# Refining a minibinder against ribonuclease P protein component 4

The target, ribonuclease P protein component 4, has this sequence: MSRRKQKKWLNRIAYERMEILFNQAEKEFSKHPERSDRYVKLTRSISTRYNLTLPNYWRGRFCKNCDKFLKPGVNLRVRLSGNTISRKCLECGHLTRVPYTRKEDKS

The starting binder has 86 residues: DKIIKKLDELFKKGMELKEEALKNEGDKDKMYEIIFEMDKVFVEYLKLADELDDTEPESPEIDNAFDKMEYFNKTITELNEIVEKQ

The site is largely helical and rich in positive charge. The target's Trp9, Leu10, Ile13, Leu21, Tyr39, Leu42, Ile46 and Tyr50 offer hydrophobic surface, among basic residues such as Lys7, Arg17, Arg35, Arg38 and Arg49. The binder meets them mainly with its second and third helices.

All structures and outcomes here are computed, and none is measured. Each trial changes two binder residues in the running best, which begins as the starting design.

## Trial 1

After changing valine 43 to aspartate and lysine 74 to leucine, predicted binding is far worse than that of the running best. Val43, in helix 2, rests against the target's Leu42 and Ile46, while Lys74, in helix 3, makes no lasting contact. The variant cannot be placed reliably on the target, so contacts cannot tell us which change is responsible.

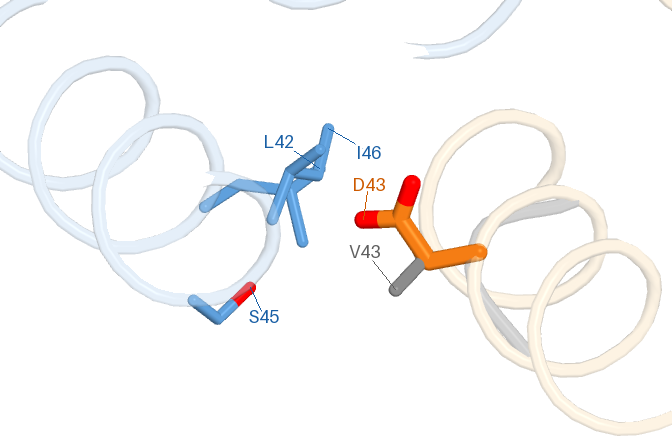
Valine 43 (gray) to aspartate (orange), overlaid on the earlier pose, with target Leu42, Ser45 and Ile46 (blue). Here and below, any dashes link polar atoms that lie close in one sampled model; some don't hold up in repeat predictions, and the text doesn't count them.

## Trial 2

Given valine 43 to aspartate and leucine 46 to methionine, the variant is expected to surpass the running best. Asp43 keeps contact with the target's Leu42 and trades Ile46 for a salt bridge to Arg49, which plausibly suits a position between hydrophobic and charged surface. Nearby in helix 2, Leu46 lay against the target's Ala14 and Tyr50, whereas flexible Met46 brushes a wider patch. The binder also gains salt bridges from Glu33 to target Arg35 and from Asp53 to target Lys7.

Neither change can take sole credit, but Asp43 alone evidently does not explain trial 1. Both changes are carried forward.

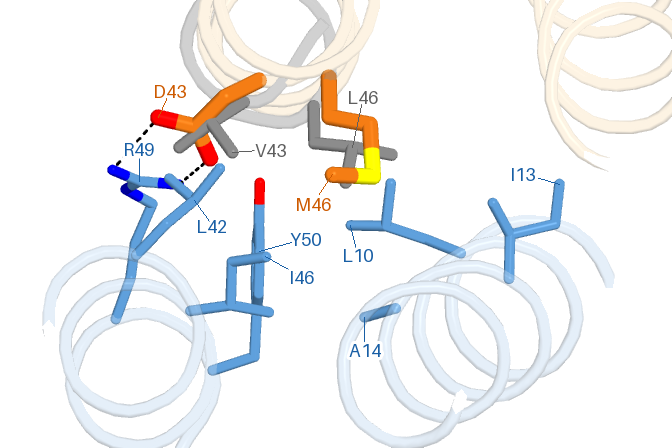
Leucine 46 to methionine and valine 43 to aspartate, with target Leu10, Ala14, Leu42, Ile46, Arg49 and Tyr50.

## Trial 3

Of the running best and a variant with glutamate 33 to phenylalanine and asparagine 73 to aspartate, the running best is predicted to bind far better. In helix 2, Phe33 cannot replace the glutamate's salt bridges to the target's Arg35 and Arg38. In helix 3, Asn73 hydrogen bonds to the target's Glu16 and Arg17; aspartate pairs with the arginine but brings like charge near Glu16. Either change could be costly.

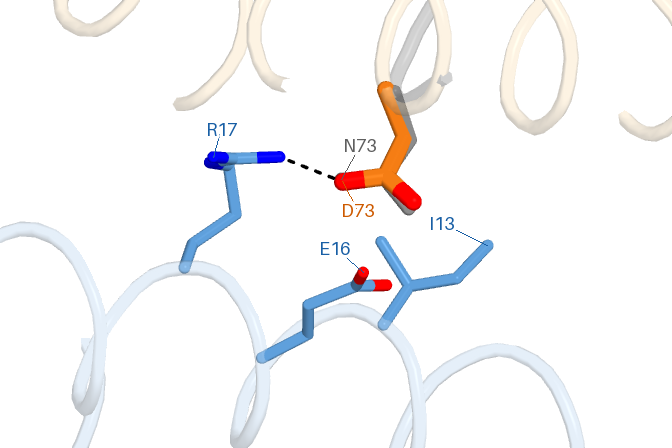
Asparagine 73 to aspartate, with target Ile13, Glu16 and Arg17.

## Trial 4

With aspartate 53 to proline and asparagine 73 to histidine, the modelled interaction keeps about the same strength. Pro53, late in helix 2, gives up salt bridges to the target's Arg3 and Lys7, suggesting that they are dispensable. His73 preserves the hydrogen bonds to target Glu16 and Arg17, as a side chain able to both donate and accept can. Neither change is kept.

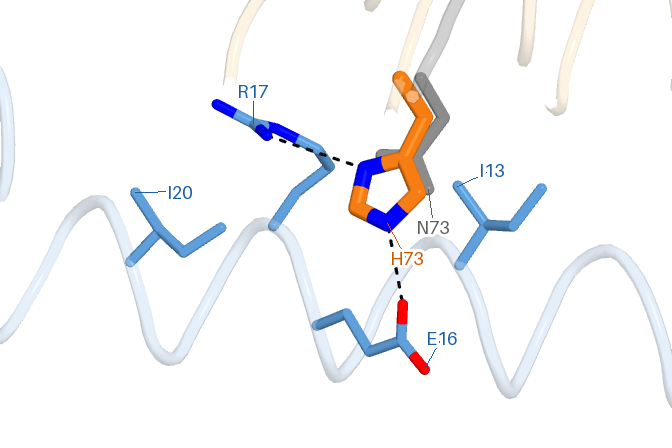
Asparagine 73 to histidine, with target Ile13, Glu16, Arg17 and Ile20.

## Trial 5

Following aspartate 39 to proline and glutamate 58 to lysine, computed binding is much weaker than that of the running best. Pro39 loses the salt bridge to the target's Arg17 and may distort helix 2. In the loop, Glu58 grazes the target's first residues, but Lys58 makes no persistent contact. The binder adopts a different pose, so the effect extends beyond these positions.

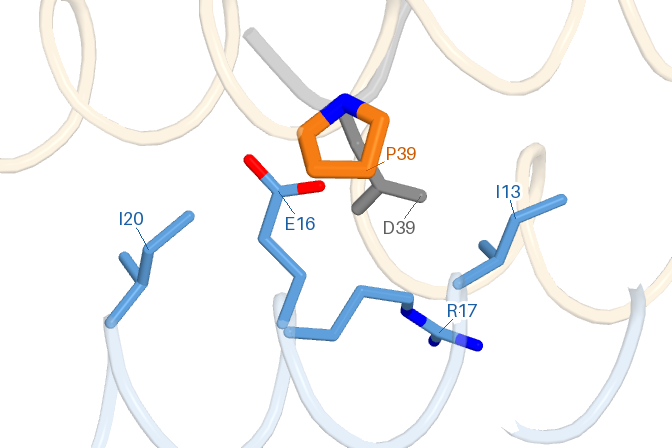
Aspartate 39 to proline, with the old binder overlaid on the new pose, and target Ile13, Glu16, Arg17 and Ile20.

## Trial 6

Given glutamate 33 to tyrosine and proline 57 to methionine, the variant is expected to fall far short of the running best. Tyr33 only skims the target's Arg35, and the salt bridges from this position disappear. Loop residue 57 grazes target Arg3 in both designs, though removing proline could loosen the loop. As in trial 3, an aromatic ring at 33 accompanies the drop.

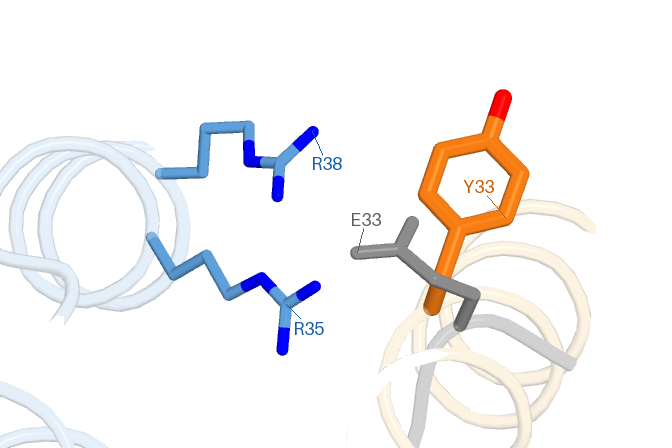
Glutamate 33 to tyrosine, with target Arg35 and Arg38.

## Trial 7

Between the running best and a variant with glutamate 33 to arginine and phenylalanine 36 to histidine, the prediction strongly favors the running best. Arg33 faces the target's arginines with their own charge. One turn along, Phe36 nestles among target Leu21, Arg38, Tyr39 and Leu42; the more polar His36 hydrogen bonds to Arg38 but leaves both leucines. Charge repulsion and poorer hydrophobic cover may both contribute.

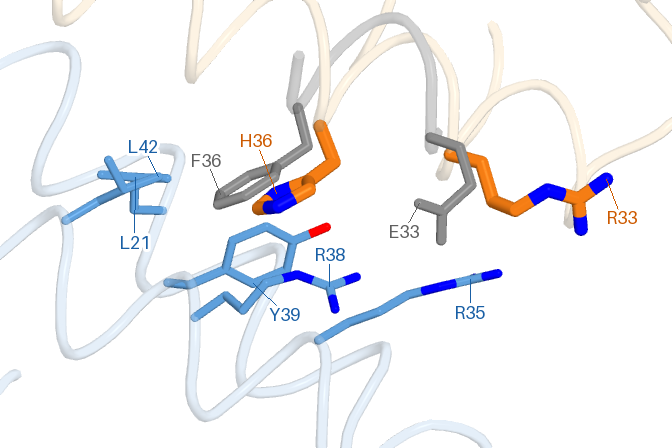
Phenylalanine 36 to histidine and glutamate 33 to arginine, with target Leu21, Arg35, Arg38, Tyr39 and Leu42.

## Trial 8

Due to glutamate 33 to tyrosine and phenylalanine 42 to tyrosine, the predicted interaction is severely undermined. Phe42, in helix 2, lies against the target's Ile13 and Arg17, where an added hydroxyl might be hard to accommodate. No dependable pose emerges to test this idea, and Tyr33 is already suspect.

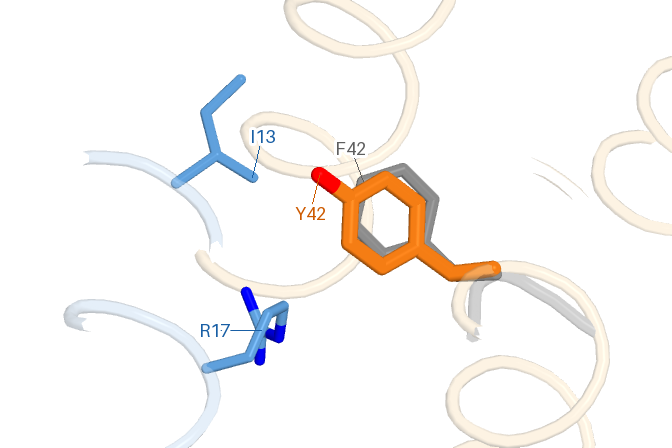
Phenylalanine 42 to tyrosine, overlaid on the earlier pose, with target Ile13 and Arg17.

## Trial 9

After lysine 47 to glutamate and glutamate 84 to alanine, predicted binding is on par with that of the running best. Lys47, in helix 2, lies alongside the target's Arg49, and glutamate adds a salt bridge there. At the end of helix 3, Ala84 drops one to target Lys27. The effects may cancel, or both may be small. The running best stays.

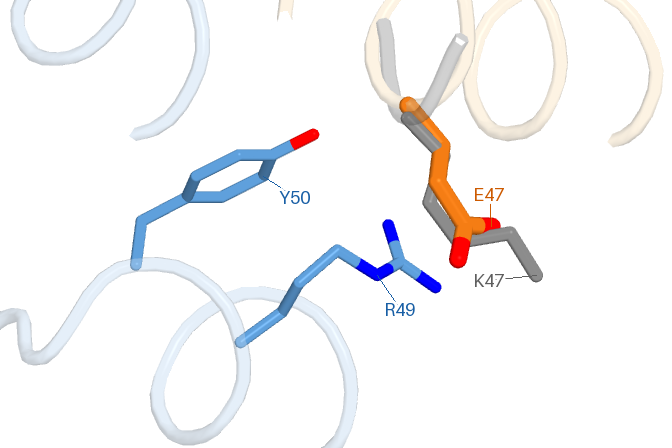
Lysine 47 to glutamate, with target Arg49 and Tyr50.

## Trial 10

Given aspartate 39 to tyrosine and methionine 69 to leucine, the variant is expected to bind much less well than the running best. Tyr39 reaches the target's Leu21 and Leu42, but its salt bridge to Arg17 becomes a hydrogen bond. In helix 3, Leu69 retains target Ile13 and loses Leu10. The added bulk at 39 apparently fails to offset what the pair gives up.

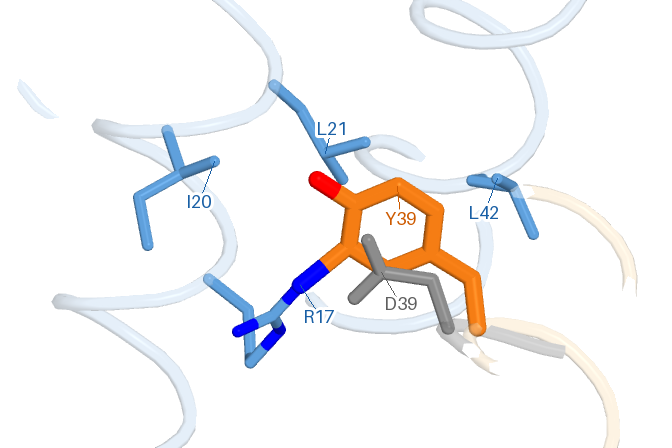
Aspartate 39 to tyrosine, with target Arg17, Ile20, Leu21 and Leu42.

## Trial 11

Of the running best and a variant with glutamate 70 to tyrosine and glutamate 84 to aspartate, neither is predicted to bind better. Tyr70, in helix 3, still leans on the target's Trp9, but loses the hydrogen bond to it and the salt bridge to Arg12. Asp84 maintains the pairing with target Lys27. Position 70 seems able to manage without charge, though the variant is not kept.

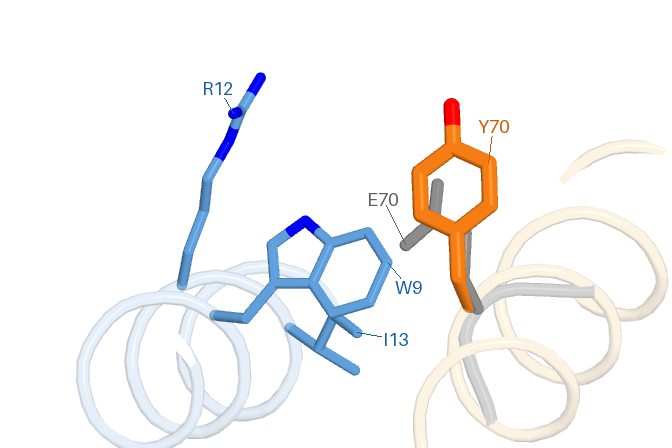
Glutamate 70 to tyrosine, with target Trp9, Arg12 and Ile13.

## Trial 12

With phenylalanine 42 to tyrosine and aspartate 53 to glutamate, the modelled interaction is greatly weakened. Again the binder has no trustworthy placement. Glu53 preserves the charge that faced the target's Arg3 and Lys7, and even proline was tolerated there. Tyr42, shared with trial 8, is therefore the likelier cause, although it is never tested alone.

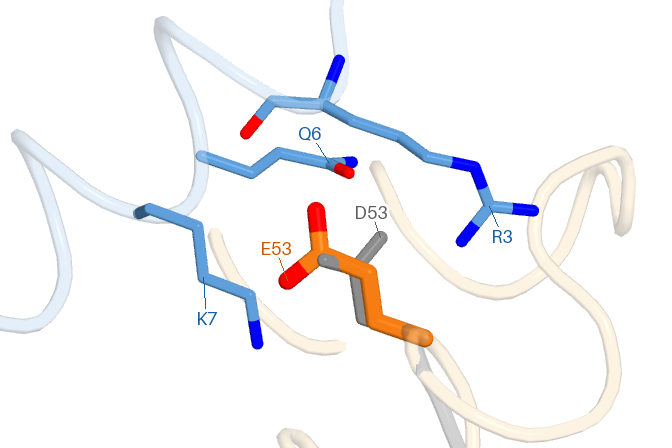
Aspartate 53 to glutamate, overlaid on the earlier pose, with target Arg3, Gln6 and Lys7.

## Trial 13

Following lysine 47 to alanine and glutamate 56 to aspartate, computed binding matches that of the running best. Ala47 no longer leans on the target's Arg49, but has a backbone-mediated hydrogen bond with Tyr50. In the loop, Asp56 loses its predecessor's hydrogen bond with target Arg3. Neither lost contact appears essential, and the running best stands.

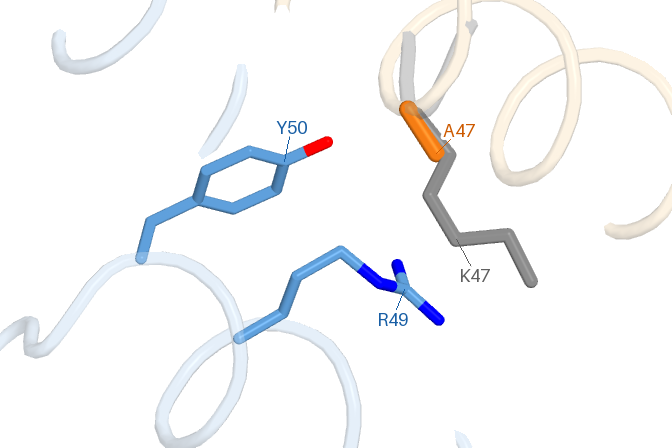
Lysine 47 to alanine, with target Arg49 and Tyr50.

## Trial 14

Given glutamate 33 to glutamine and glutamate 84 to aspartate, the variant is expected to equal the running best. Gln33 lies against the target's Arg35 and hydrogen bonds to Arg38, while Asp84 again pairs with Lys27. Position 33 thus seems to need a polar partner for the arginines more than a full negative charge. Neither change is retained.

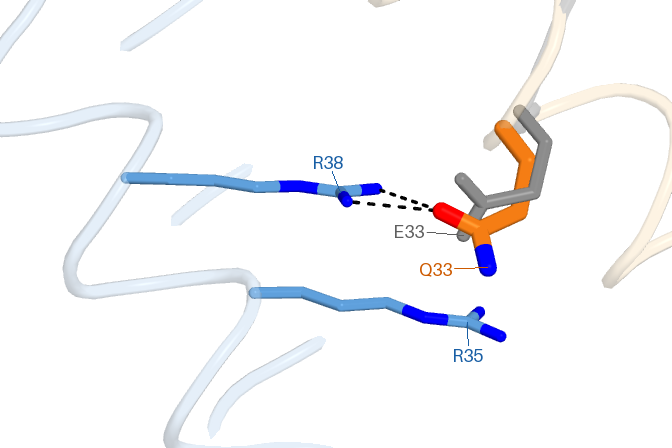
Glutamate 33 to glutamine, with target Arg35 and Arg38.

## Trial 15

Comparing the running best with a variant carrying phenylalanine 36 to leucine and aspartate 39 to glutamate, the prediction favors neither. Leu36 stays against the target's Arg38 and Tyr39 and adds Arg35, but leaves Leu21 and Leu42. Glu39 preserves the salt bridge to target Arg17 and reaches Leu21, perhaps compensating. Losing the leucine contacts at 36 is therefore not always harmful. The running best is unchanged.

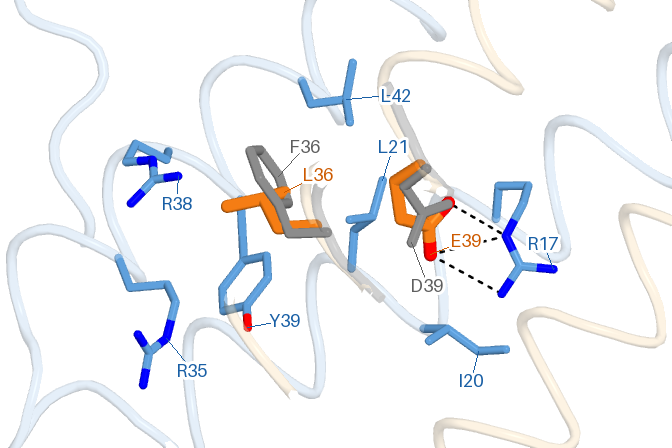
Phenylalanine 36 to leucine and aspartate 39 to glutamate, with target Arg17, Leu21, Arg35, Arg38, Tyr39 and Leu42.

## Trial 16

Due to methionine 46 to valine and aspartate 50 to histidine, the predicted interaction suffers badly. The shorter Val46 settles against the target's Tyr50 alone. One turn along helix 2, His50 loses the aspartate's salt bridge to target Lys7 and its contact with Tyr50, and only grazes Leu10. The binder's Asp53 and Asp54 also release Lys7, suggesting that this whole end of the helix loosens.

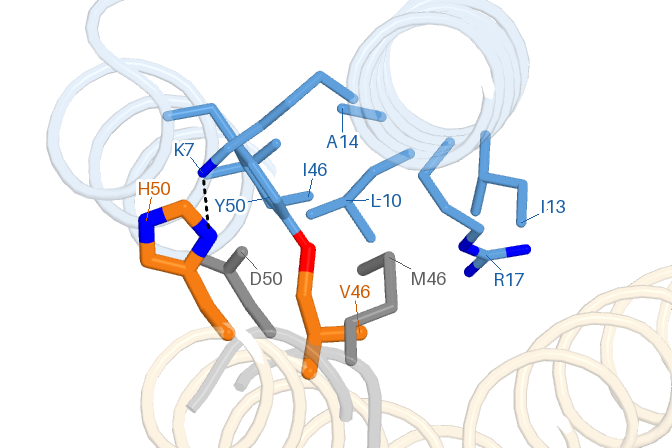
Methionine 46 to valine and aspartate 50 to histidine, with target Lys7, Leu10, Ile13, Ala14, Ile46 and Tyr50.

## Trial 17

After phenylalanine 36 to methionine and glutamate 58 to arginine, predicted binding is far below that of the running best. Met36 keeps the target's Arg38 and Tyr39 but loses both leucines. Arg58 gains contact with target Met1, yet adds positive charge near a basic region. Since Leu36 lost the same contacts in a tolerated variant, contacts alone do not explain the drop.

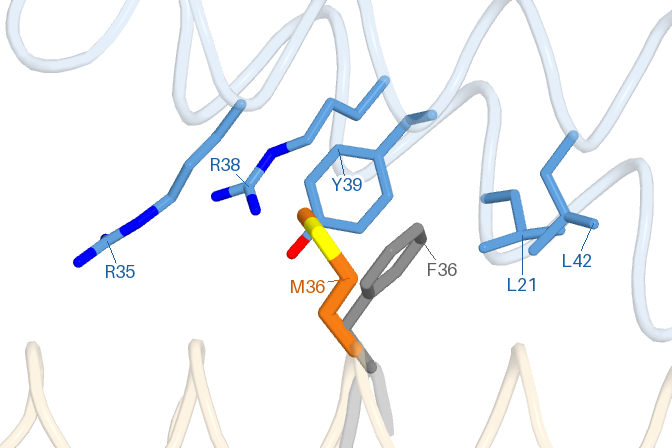
Phenylalanine 36 to methionine, with target Leu21, Arg38, Tyr39 and Leu42.

## Trial 18

Given aspartate 53 to isoleucine and glutamate 84 to asparagine, the variant is expected to outperform the running best. Ile53 replaces salt bridges with close contact along the target's Arg3, Gln6 and Lys7, whose side chains offer nonpolar stems beneath their polar tips. The binder's Asp50 and Asp54 still supply negative charge nearby. Asn84 exchanges the salt bridge to target Lys27 for a hydrogen bond to Gln24.

Better packing at 53 is a plausible explanation, but the two effects are not separated. Both changes are carried forward.

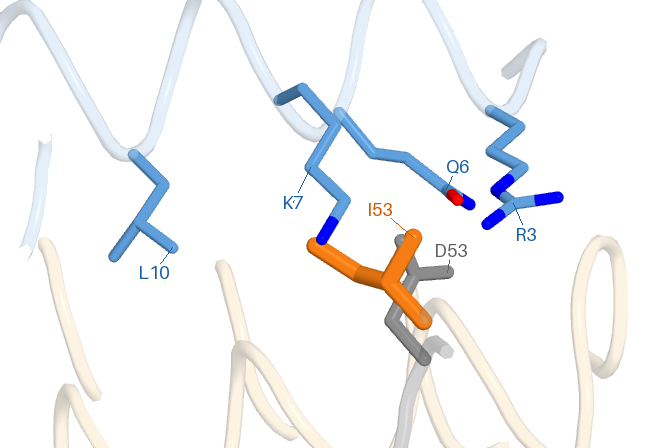
Aspartate 53 to isoleucine, with target Arg3, Gln6, Lys7 and Leu10.

## Trial 19

Of the new running best and a variant with alanine 49 to phenylalanine and phenylalanine 66 to arginine, neither is the stronger predicted binder. Ala49, in helix 2, has no lasting target contact, but Phe49 reaches the target's Trp9 and Leu10. In helix 3, Arg66 keeps target Trp9, hydrogen bonds to Gln6 and gives up Leu10. One ring may be substituting for the other. The variant is not kept.

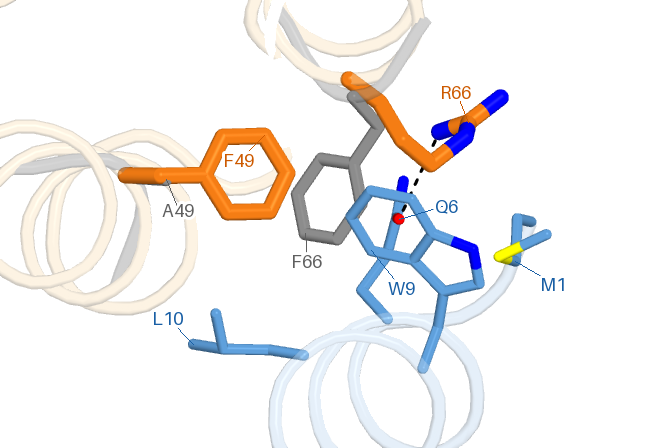
Phenylalanine 66 to arginine and alanine 49 to phenylalanine, with target Gln6, Trp9 and Leu10.

## The final design

The best design overall comes from trial 18 and carries Asp43, Met46, Ile53 and Asn84. It is predicted to bind better than the starting design, with a confidently modelled interface.

Its sequence is: DKIIKKLDELFKKGMELKEEALKNEGDKDKMYEIIFEMDKVFDEYMKLADELIDTEPESPEIDNAFDKMEYFNKTITELNEIVNKQ

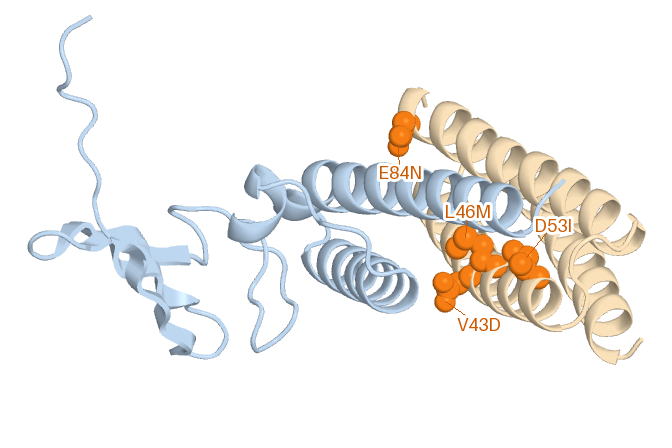
The final complex, with the target in pale blue, the binder in pale orange and the changed side chains as orange spheres.

## What this target wants from a binder

The predictions favor hydrophobic cover flanked by acidic and polar groups, though paired changes make single-position preferences inferences. The binder's Phe36 covers target Tyr39 and Leu42, while its Phe42, Met46, Phe66 and Met69 cover the strip from target Trp9 to Ala14. Leucine at 36 is tolerated alongside Glu39, and arginine at 66 alongside Phe49.

Around this core, the predictions favor binder acids at 39, 43 and 50, facing target Arg17, Arg49 and Lys7 respectively. Binder position 33 suits glutamate or glutamine, and 73 suits asparagine or histidine, which can engage both target Glu16 and Arg17. Isoleucine at 53 with asparagine at 84 is favored, while positions 47 and 70 appear permissive.

The binder changes to avoid are those that recur in much weaker predicted variants: tyrosine at 42, aromatic rings at 33, positive charge at 58 and loss of the acid at 39. Arginine at 33, histidine or methionine at 36, aspartate at 73 and the pairing of Val46 with His50 also call for caution.